# Side-chain changes in a minibinder against a CheY-like protein

The target was a CheY-like chemotaxis protein from Arcicella.

Target sequence: MNNIPQTLIVDDEHLNRILLSRSLQSFNISYSETTDGQEAIAWIKQSTEKKIIVLLDLNMPVMDGYEFLFYLECNPEEFSDKQVEIIIVSAASQSSFDELCNLAGITLKTAAYLEKPVSKNRLQEALLLATNNFNSVL

Starting binder sequence: MTEQERANRRSAIRLGLRMIDEAGPLPPEEKRAAKAEFEQLAEDDPDADRVTVLRRQFAVRDRRIERLQ

Predicted structure:
């Protein structure tokens, strides 16, 4: 069984972070927490981890999930030493997310889209999909 | 307009401002002017949905890039 890489929770609501962190703890996954996209960018840039899975909420203050994705899209050189896999965790529908990304020209692929409330099983499945993406560099 | 639609519109405005900031051909003075114009257009039409808002951002940005070329 391959270990799931360092996971970063990005969500402005304390209860949401508790629910996600409890699941990650039960999976024995190393994780960190941030509260907006700006904190997430800073965390990723300062991290020594080469493989990072991001659990990304869309609606956040300061820098929301769309702004975070757009920043990654436009600044690949700042993250060239890292492999970052994105799992969206949001109350918004995937069709709503896809529409805005298409309009904005955000082409980054996400590993999964998890609509809140997130079941533990769906989260685990998404984490395994993201982990497999790190292994598909051929 | 519902609360979700207002939230979506806010996200589109924030994203549009960042898209102008990342517009490589525009010098800093033009970026500032483009953002001000885009914000005014959004303020002038508070009922515009997120699609309309972002299309206006493209129009503002692309017009200014064309003038430079």
């Amino acid at each position: 069984m391959n270990n799931i890489p360092q996971t970063l929770i990005v969500d402005d609501e304390h209860l949401n972070r508790i629910l996600l962190s409890r699941s990650l703890q039960s999976f024995n996954i190393s994780y960190s927490e941030t509260t907006d996209g700006q904190e997430a960018i800073a965390w990723i840039k300062q991290s020594t981890e080469k493989k990072i899975i991001v659990l990304l909420d869309l609606n956040m203050p300061v820098m929301d999930g769309y702004e975070f994705l757009f920043y990654l899209e436009c600044n690949p050189e700042e993250f060239s030493d890292k492999q970052v896999e994105i799992i969206i965790v949001s109350a918004a529908s995937q069709s709503s997310f896809d529409e805005l990304c298409n309009l904005a020209g955000i082409t980054l692929k996400t590993a999964a889209y998890l609509e809140k409330p997130v079941s533990k099983n769906r989260l685990q499945e998404a984490l395994l999909l993201a982990t497999n993406n790190f292994n598909s560099v051929l | 307009m519902t609360e979700q639609e207002r939230a979506n519109r806010r996200s589109a405005i924030r994203l549009g401002l960042r898209m102008i900031d990342e517009a490589g051909p525009l010098p800093p003075e033009e970026k500032r002017a483009a953002k001000a114009e885009f914000e005014q257009l959004a303020e002038d039409d508070p009922d515009a949905d997120r699609v309309t808002v972002l299309r206006r951002q493209f129009a503002v940005r692309d017009r200014r890039i064309e003038r430079l070329q």

All structures and outcomes described here were predicted by computer, and none was measured in an experiment.

## Trial 1: M19Y and E22L

Two changes were made in the binder's first helix. Met19 had rested against the target's Phe70 and Ala104, and Glu22 against its Phe70 and Cys74. The variant was predicted to perform far worse than the starting design, which remained the current lead. No reliable binding arrangement emerged. Tyrosine may have crowded the interface, but the two changes could not be judged separately.

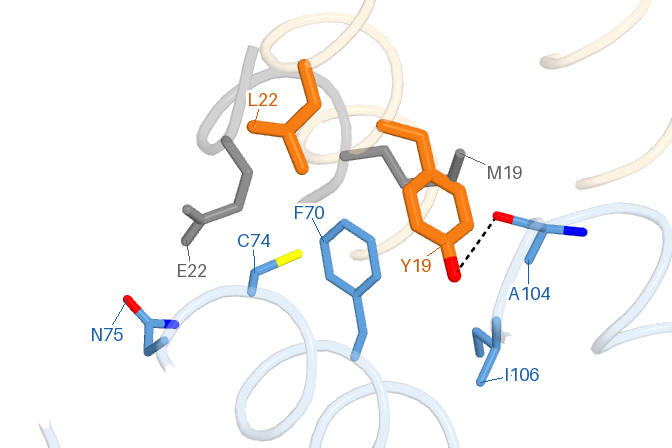
M19Y and E22L near target Phe70, Cys74 and Ala104, with old side chains in gray, new ones in orange and target residues in blue. Each close-up shows one of several predicted models, with close polar atoms joined by dashes; a bond that most other predictions lack is treated as absent in the text.

## Trial 2: R14S and L15S

Serine replaced two neighbors in helix 1. Binder Arg14 had formed a salt bridge with target Glu67 and a hydrogen bond to the backbone of target Val62, while binder Leu15 lay against target Tyr66 and Phe70. The variant was expected to associate far less readily than the current lead. Its position on the target was uncertain. Serine was probably too small and polar to replace either a long charged arm or a hydrophobic contact, though either loss might have dominated.

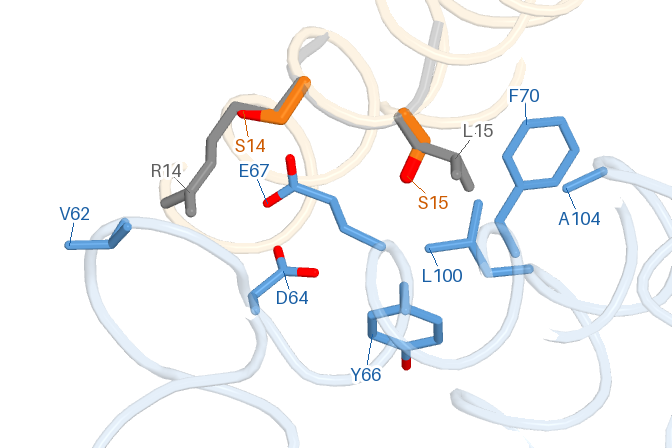
R14S and L15S laid onto the earlier design's pose, beside target Val62, Tyr66, Glu67 and Phe70.

## Trial 3: L54T

Leu54, in the binder's third helix, had nestled against target Leu100 and Leu103. In the prediction, L54T rendered the binder far less potent, and no dependable contacts could be assigned. Threonine is shorter and partly polar, so it probably left the two target leucines poorly covered.

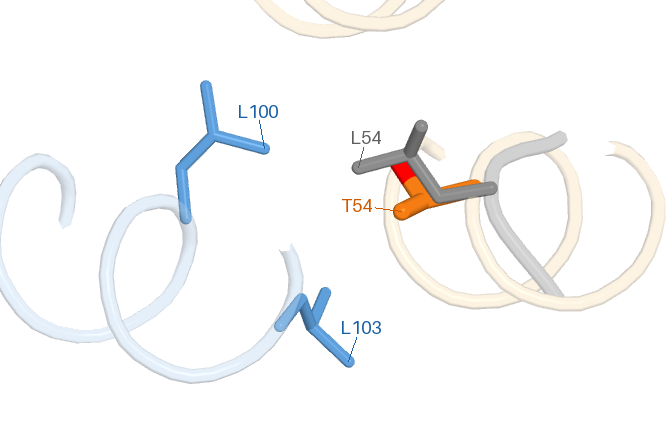
L54T beside target Leu100 and Leu103.

## Trial 4: R14Y

Binder Arg14, the partner of target Glu67 and the Val62 backbone, was changed alone to tyrosine. Judging by the model, the R14Y variant probably bound far less strongly than the current lead. The complex was poorly defined. A neutral, rigid ring cannot form a salt bridge, which suggested that charge or flexible reach mattered here.

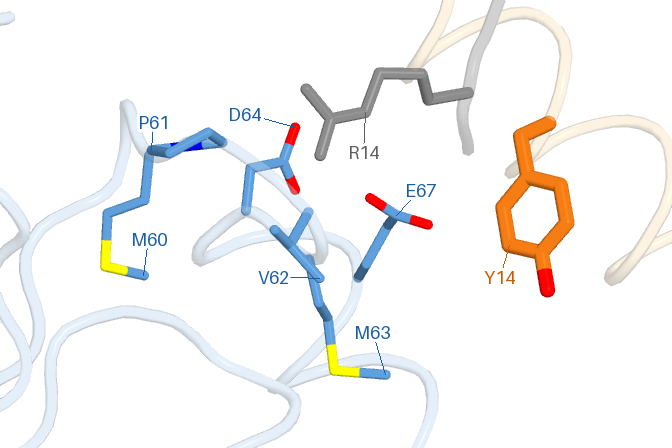
R14Y with target Val62, Asp64 and Glu67.

## Trial 5: S11D

Ser11 in binder helix 1 had made a hydrogen bond to Asp64 in a target loop. Predicted affinity for the S11D variant went down sharply, and the binder found no convincing placement. A serine hydroxyl can donate a hydrogen bond to a carboxylate, whereas aspartate would likely have set two negative charges against each other.

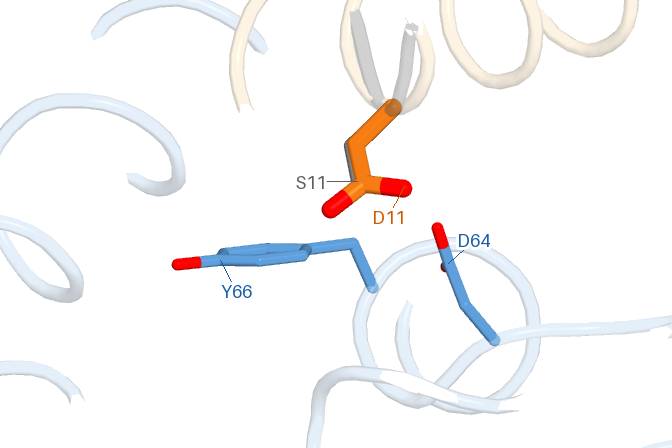
S11D laid onto the earlier design's pose, near target Asp64 and Tyr66.

## Trial 6: R14M and R18I

Binder Arg14 and Arg18, one helical turn apart, had both formed salt bridges with target Glu67, and Arg18 also touched target Phe70. With methionine and isoleucine in their places, the design was predicted to perform far worse than the current lead. No trustworthy complex resulted. Hydrophobic replacements would have left the target glutamate without either positive partner, a plausible cause, although the share of each change was unknown.

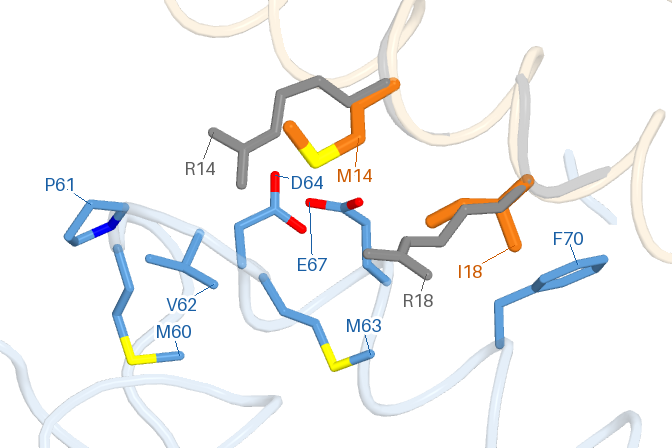
R14M and R18I laid onto the earlier design's pose, with target Val62, Glu67 and Phe70.

## Trial 7: M19I

Isoleucine replaced binder Met19, which had touched target Phe70 and Ala104. The variant was expected to associate about as readily as the current lead, and the change was not kept. Ile19 contacted the same two target residues. This patch apparently accepted either a flexible or a branched hydrophobic side chain of moderate size.

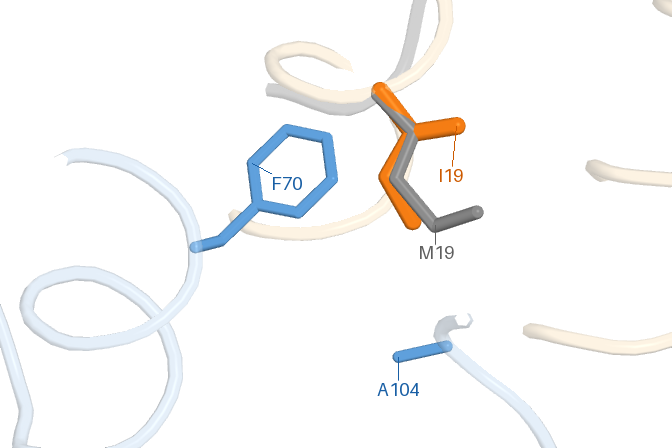
M19I beside target Phe70 and Ala104.

## Trial 8: L15R

Binder Leu15 had lain against the rings of target Tyr66 and Phe70. L15R rendered the modelled binder far less potent, with no clear bound arrangement. Arginine probably brought a long, charged side chain into a hydrophobic site where its charge would be costly to bury.

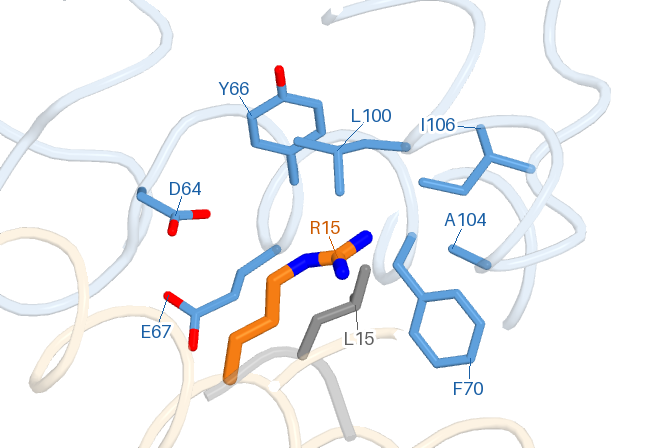
L15R among target Tyr66, Phe70, Leu100 and Ala104.

## Trial 9: M19F

Binder Met19, next to target Phe70 and Ala104, became phenylalanine. By the prediction, the M19F variant probably bound far less strongly than the current lead. Its contacts could not be established. Since isoleucine had been tolerated, the likely difficulty was the size and rigidity of the ring.

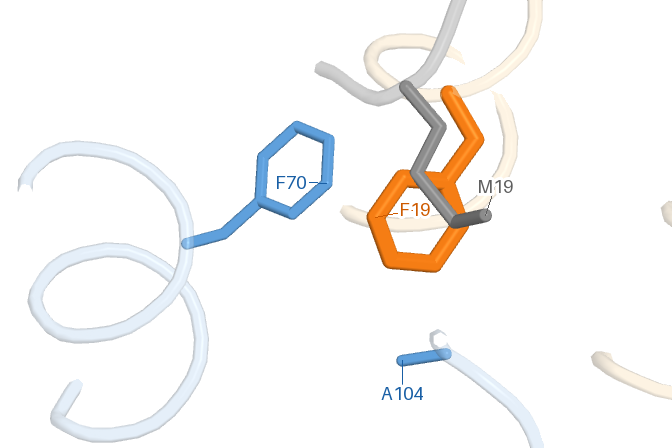
M19F with target Phe70 and Ala104.

## Trial 10: R14N and L15I

Asparagine replaced binder Arg14, which had engaged target Val62 and Glu67, and isoleucine replaced binder Leu15, which had met target Tyr66 and Phe70. Predicted affinity fell steeply, and the binding geometry was unresolved. Loss of the salt bridge could have been enough, so the effect of the differently branched isoleucine remained open.

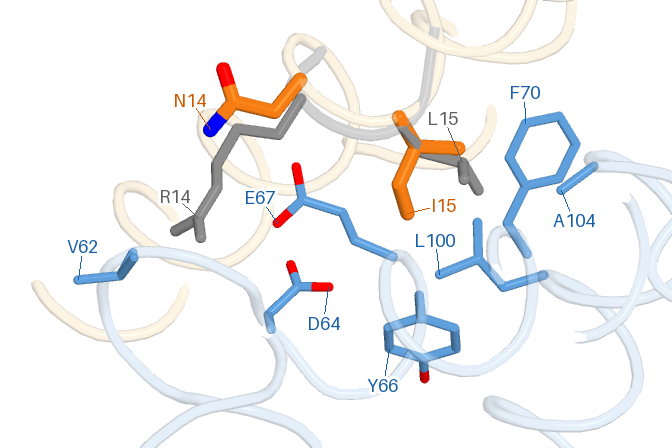
R14N and L15I near target Val62, Tyr66, Glu67 and Phe70.

## Trial 11: L15F

Phenylalanine took the place of binder Leu15 opposite target Tyr66 and Phe70. The variant was predicted to perform worse than the current lead. It lacked a reliable placement, although the setback was smaller than with arginine. Keeping hydrophobic character may have limited the damage, while the flat ring fitted less well than leucine.

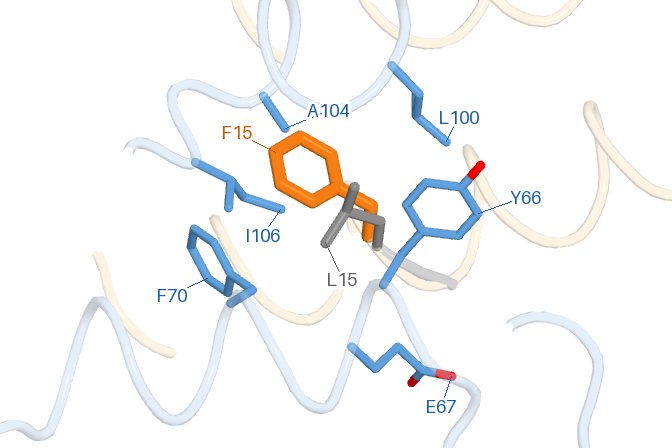
L15F laid onto the earlier design's pose, among target Tyr66, Phe70, Leu100 and Ala104.

## Trial 12: N8D

Asn8, early in binder helix 1, had made no consistent contact with the target. The N8D variant was expected to associate more readily, and it became the current lead. Asp8 also had no steady partner, but binder Arg14 gained a hydrogen bond to the backbone of target Met60. The benefit may have been indirect, since contacts at position 8 did not explain it.

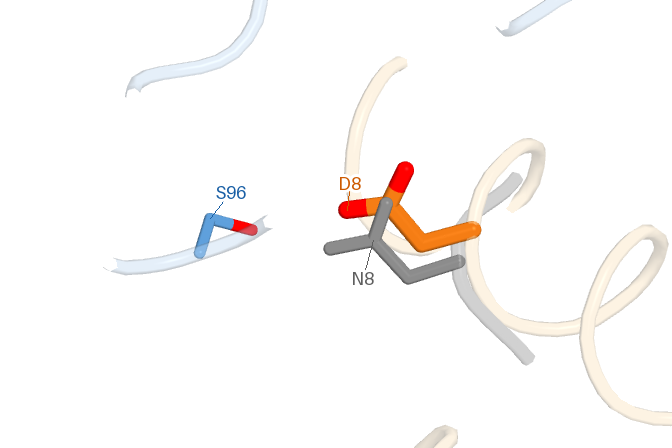
N8D with target Ser96.

## Trial 13: M19W and L54Y

In the current lead, now carrying N8D, Met19 touched target Phe70 and Ala104, and Leu54 touched target Leu103. Together, M19W and L54Y were predicted to render the binder far less potent. No well-defined complex was obtained. Crowding by tryptophan would agree with the M19F result, but the tyrosine in helix 3 may also have contributed.

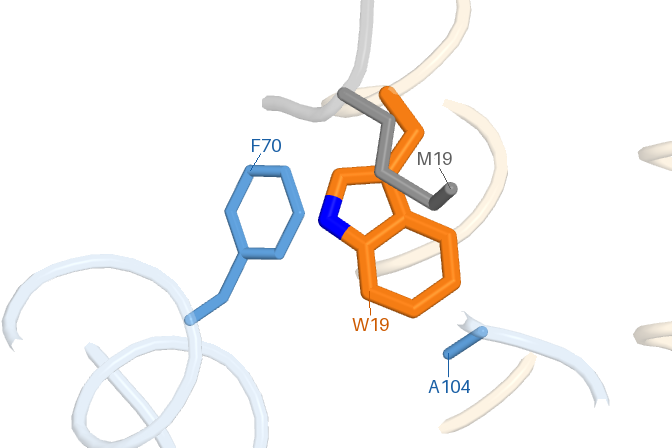
M19W beside target Phe70 and Ala104.

## Trial 14: R14K and F58I

Binder Arg14 now hydrogen-bonded to the target's Met60 backbone and formed salt bridges with its Asp64 and Glu67. Phe58, in binder helix 3, only grazed target Leu103 and Ala104. According to the model, the variant with R14K and F58I probably bound more strongly, and both changes joined N8D in the current lead.

Lys14 kept the backbone hydrogen bond and the Glu67 salt bridge, though not the one to Asp64, and Ile58 settled against target Leu103. Elsewhere, binder Leu15 reached target Leu100, binder Glu22 hydrogen-bonded to target Asn75, and binder Arg55 met target Leu103. Lysine preserved a flexible positive charge, and the smaller isoleucine may have let helix 3 seat better, but neither change could be credited alone.

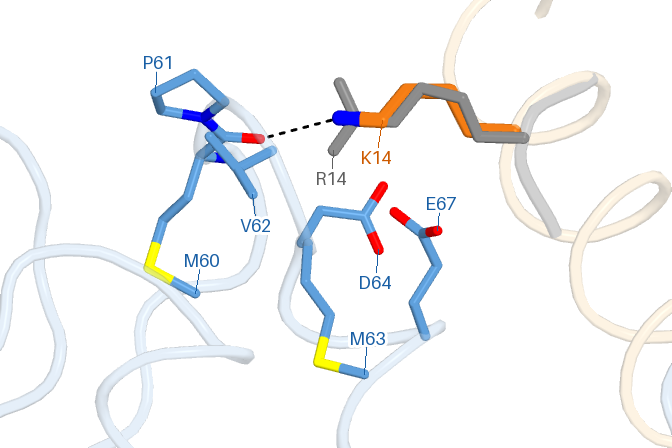
R14K with target Met60, Asp64 and Glu67.

## Trial 15: E22A

Glu22 in binder helix 1 had lain against target Phe70 and Cys74 and hydrogen-bonded to target Asn75. Predicted affinity for the E22A variant went up, and the change was carried into the current lead.

Ala22 retained only the Phe70 contact. Toward the other end of the helix, binder Gln4 gained contact with target Ala92, while binder Ser11 hydrogen-bonded to target Asn59 and touched target Tyr66. Binder Leu15 lost target Leu100, and binder Arg50 lost its hydrogen bond to the backbone of target Ser96. Alanine favors helices and removed a charge from beside a hydrophobic surface, which may have outweighed the lost contacts and allowed the helix to resettle.

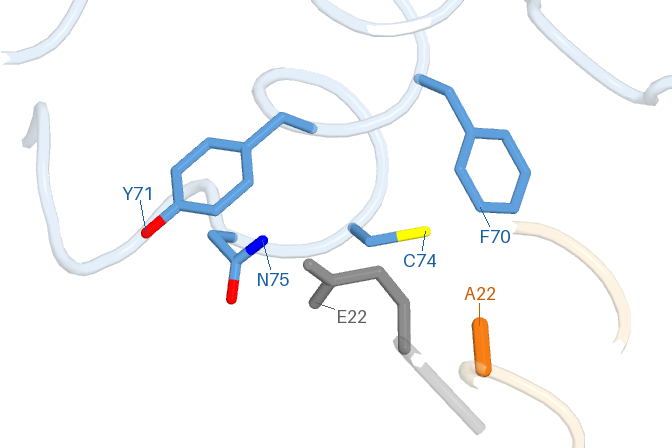
E22A near target Phe70, Tyr71, Cys74 and Asn75.

## Trial 16: L15M

Methionine replaced binder Leu15, which at this stage contacted target Tyr66, Phe70 and Ala104. The variant was predicted to perform far worse than the current lead, and it could not be placed with confidence. Because the two side chains are similar in size and hydrophobicity, the site seemed to depend on the branched shape of leucine.

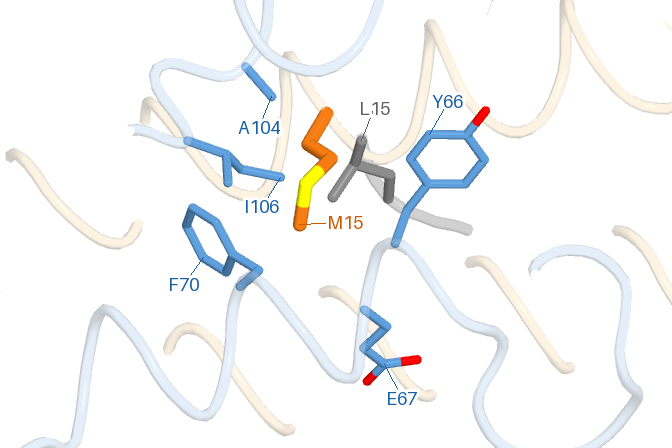
L15M among target Tyr66, Phe70 and Ala104.

## Trial 17: K14H

Binder Lys14 had linked the target's Met60 backbone and Glu67 side chain. The K14H variant was expected to associate far less readily than the current lead. No reliable contacts emerged. Histidine is shorter and mostly uncharged at neutral pH, so it probably could not serve both partners as lysine and arginine had.

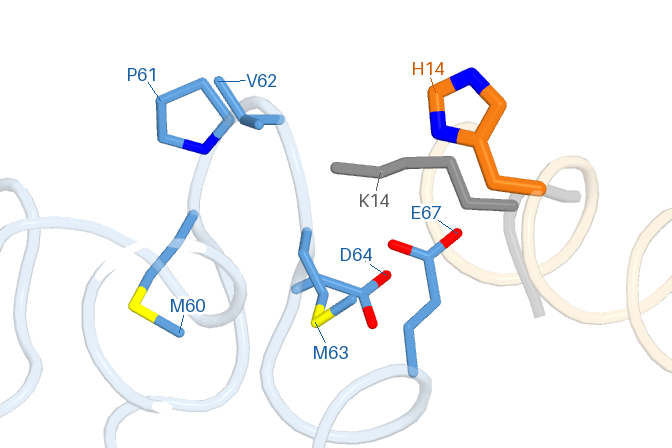
K14H with target Met60, Asp64 and Glu67.

## Trial 18: L54W

Binder Leu54 sat against target Leu100 and Leu103 in the current lead. L54W rendered the binder far less potent in the prediction and left its orientation uncertain. Tryptophan was probably too bulky for the space between the helices. Together with L54T, this suggested a need for a medium-sized hydrophobic side chain.

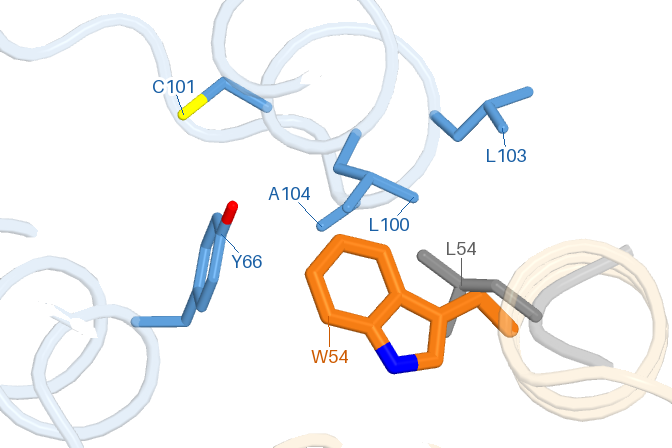
L54W among target Tyr66, Leu100, Leu103 and Ala104.

## Trial 19: M19Y

Binder Met19, still against target Phe70 and Ala104, was changed to tyrosine, this time alone. As modelled, the M19Y variant probably bound far less strongly than the current lead. It gave no credible complex, again suggesting that an aromatic ring did not fit. Tyrosine might therefore have accounted for the result of trial 1, although the background sequence differed.

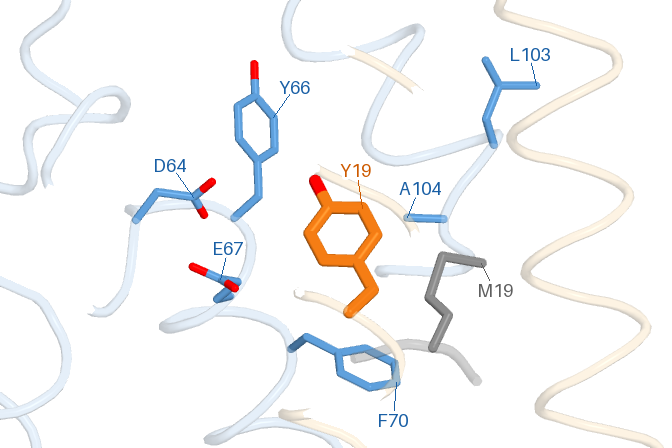
M19Y near target Phe70, Leu103 and Ala104.

## The resulting design

The best design came from trial 15 and carried N8D, R14K, E22A and F58I. It was predicted to bind far better than the starting design.

Final binder sequence: MTEQERADRRSAIKLGLRMIDAAGPLPPEEKRAAKAEFEQLAEDDPDADRVTVLRRQIAVRDRRIERLQ

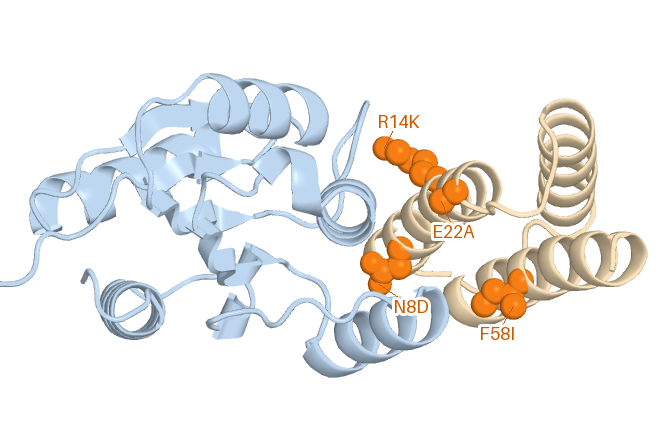
The whole final complex, with the target in pale blue, the binder in pale orange and the side chains that differ from the start as orange spheres.

## What this target wants from a binder

The predictions favored a closely fitted hydrophobic center shared between binder helices 1 and 3. Leucine was preferred at position 15, against target Tyr66, Phe70 and Ala104, and at position 54, against target Leu100 and Leu103. Position 19 accepted methionine or isoleucine. Isoleucine at 58 also met target Leu103, though it was tested only alongside R14K.

Around this center, the predictions favored complementary polar groups: lysine or arginine at binder position 14 for target Glu67 and the nearby loop backbone, and serine at 11 for target Asn59 and Asp64. Binder Arg18 and Arg50 formed salt bridges with target Glu67 and Glu99, respectively, but neither was tested alone. At the margins, alanine was favored over glutamate at binder position 22, and aspartate over asparagine at 8, the latter for no clear reason.

The predictions argued against aromatic rings at binder positions 15, 19 and 54, a negative charge at 11, and loss of the positive charge at 14. They also disfavored threonine at 54 and arginine or even methionine at 15, where the shape of the side chain appeared to matter along with its hydrophobicity.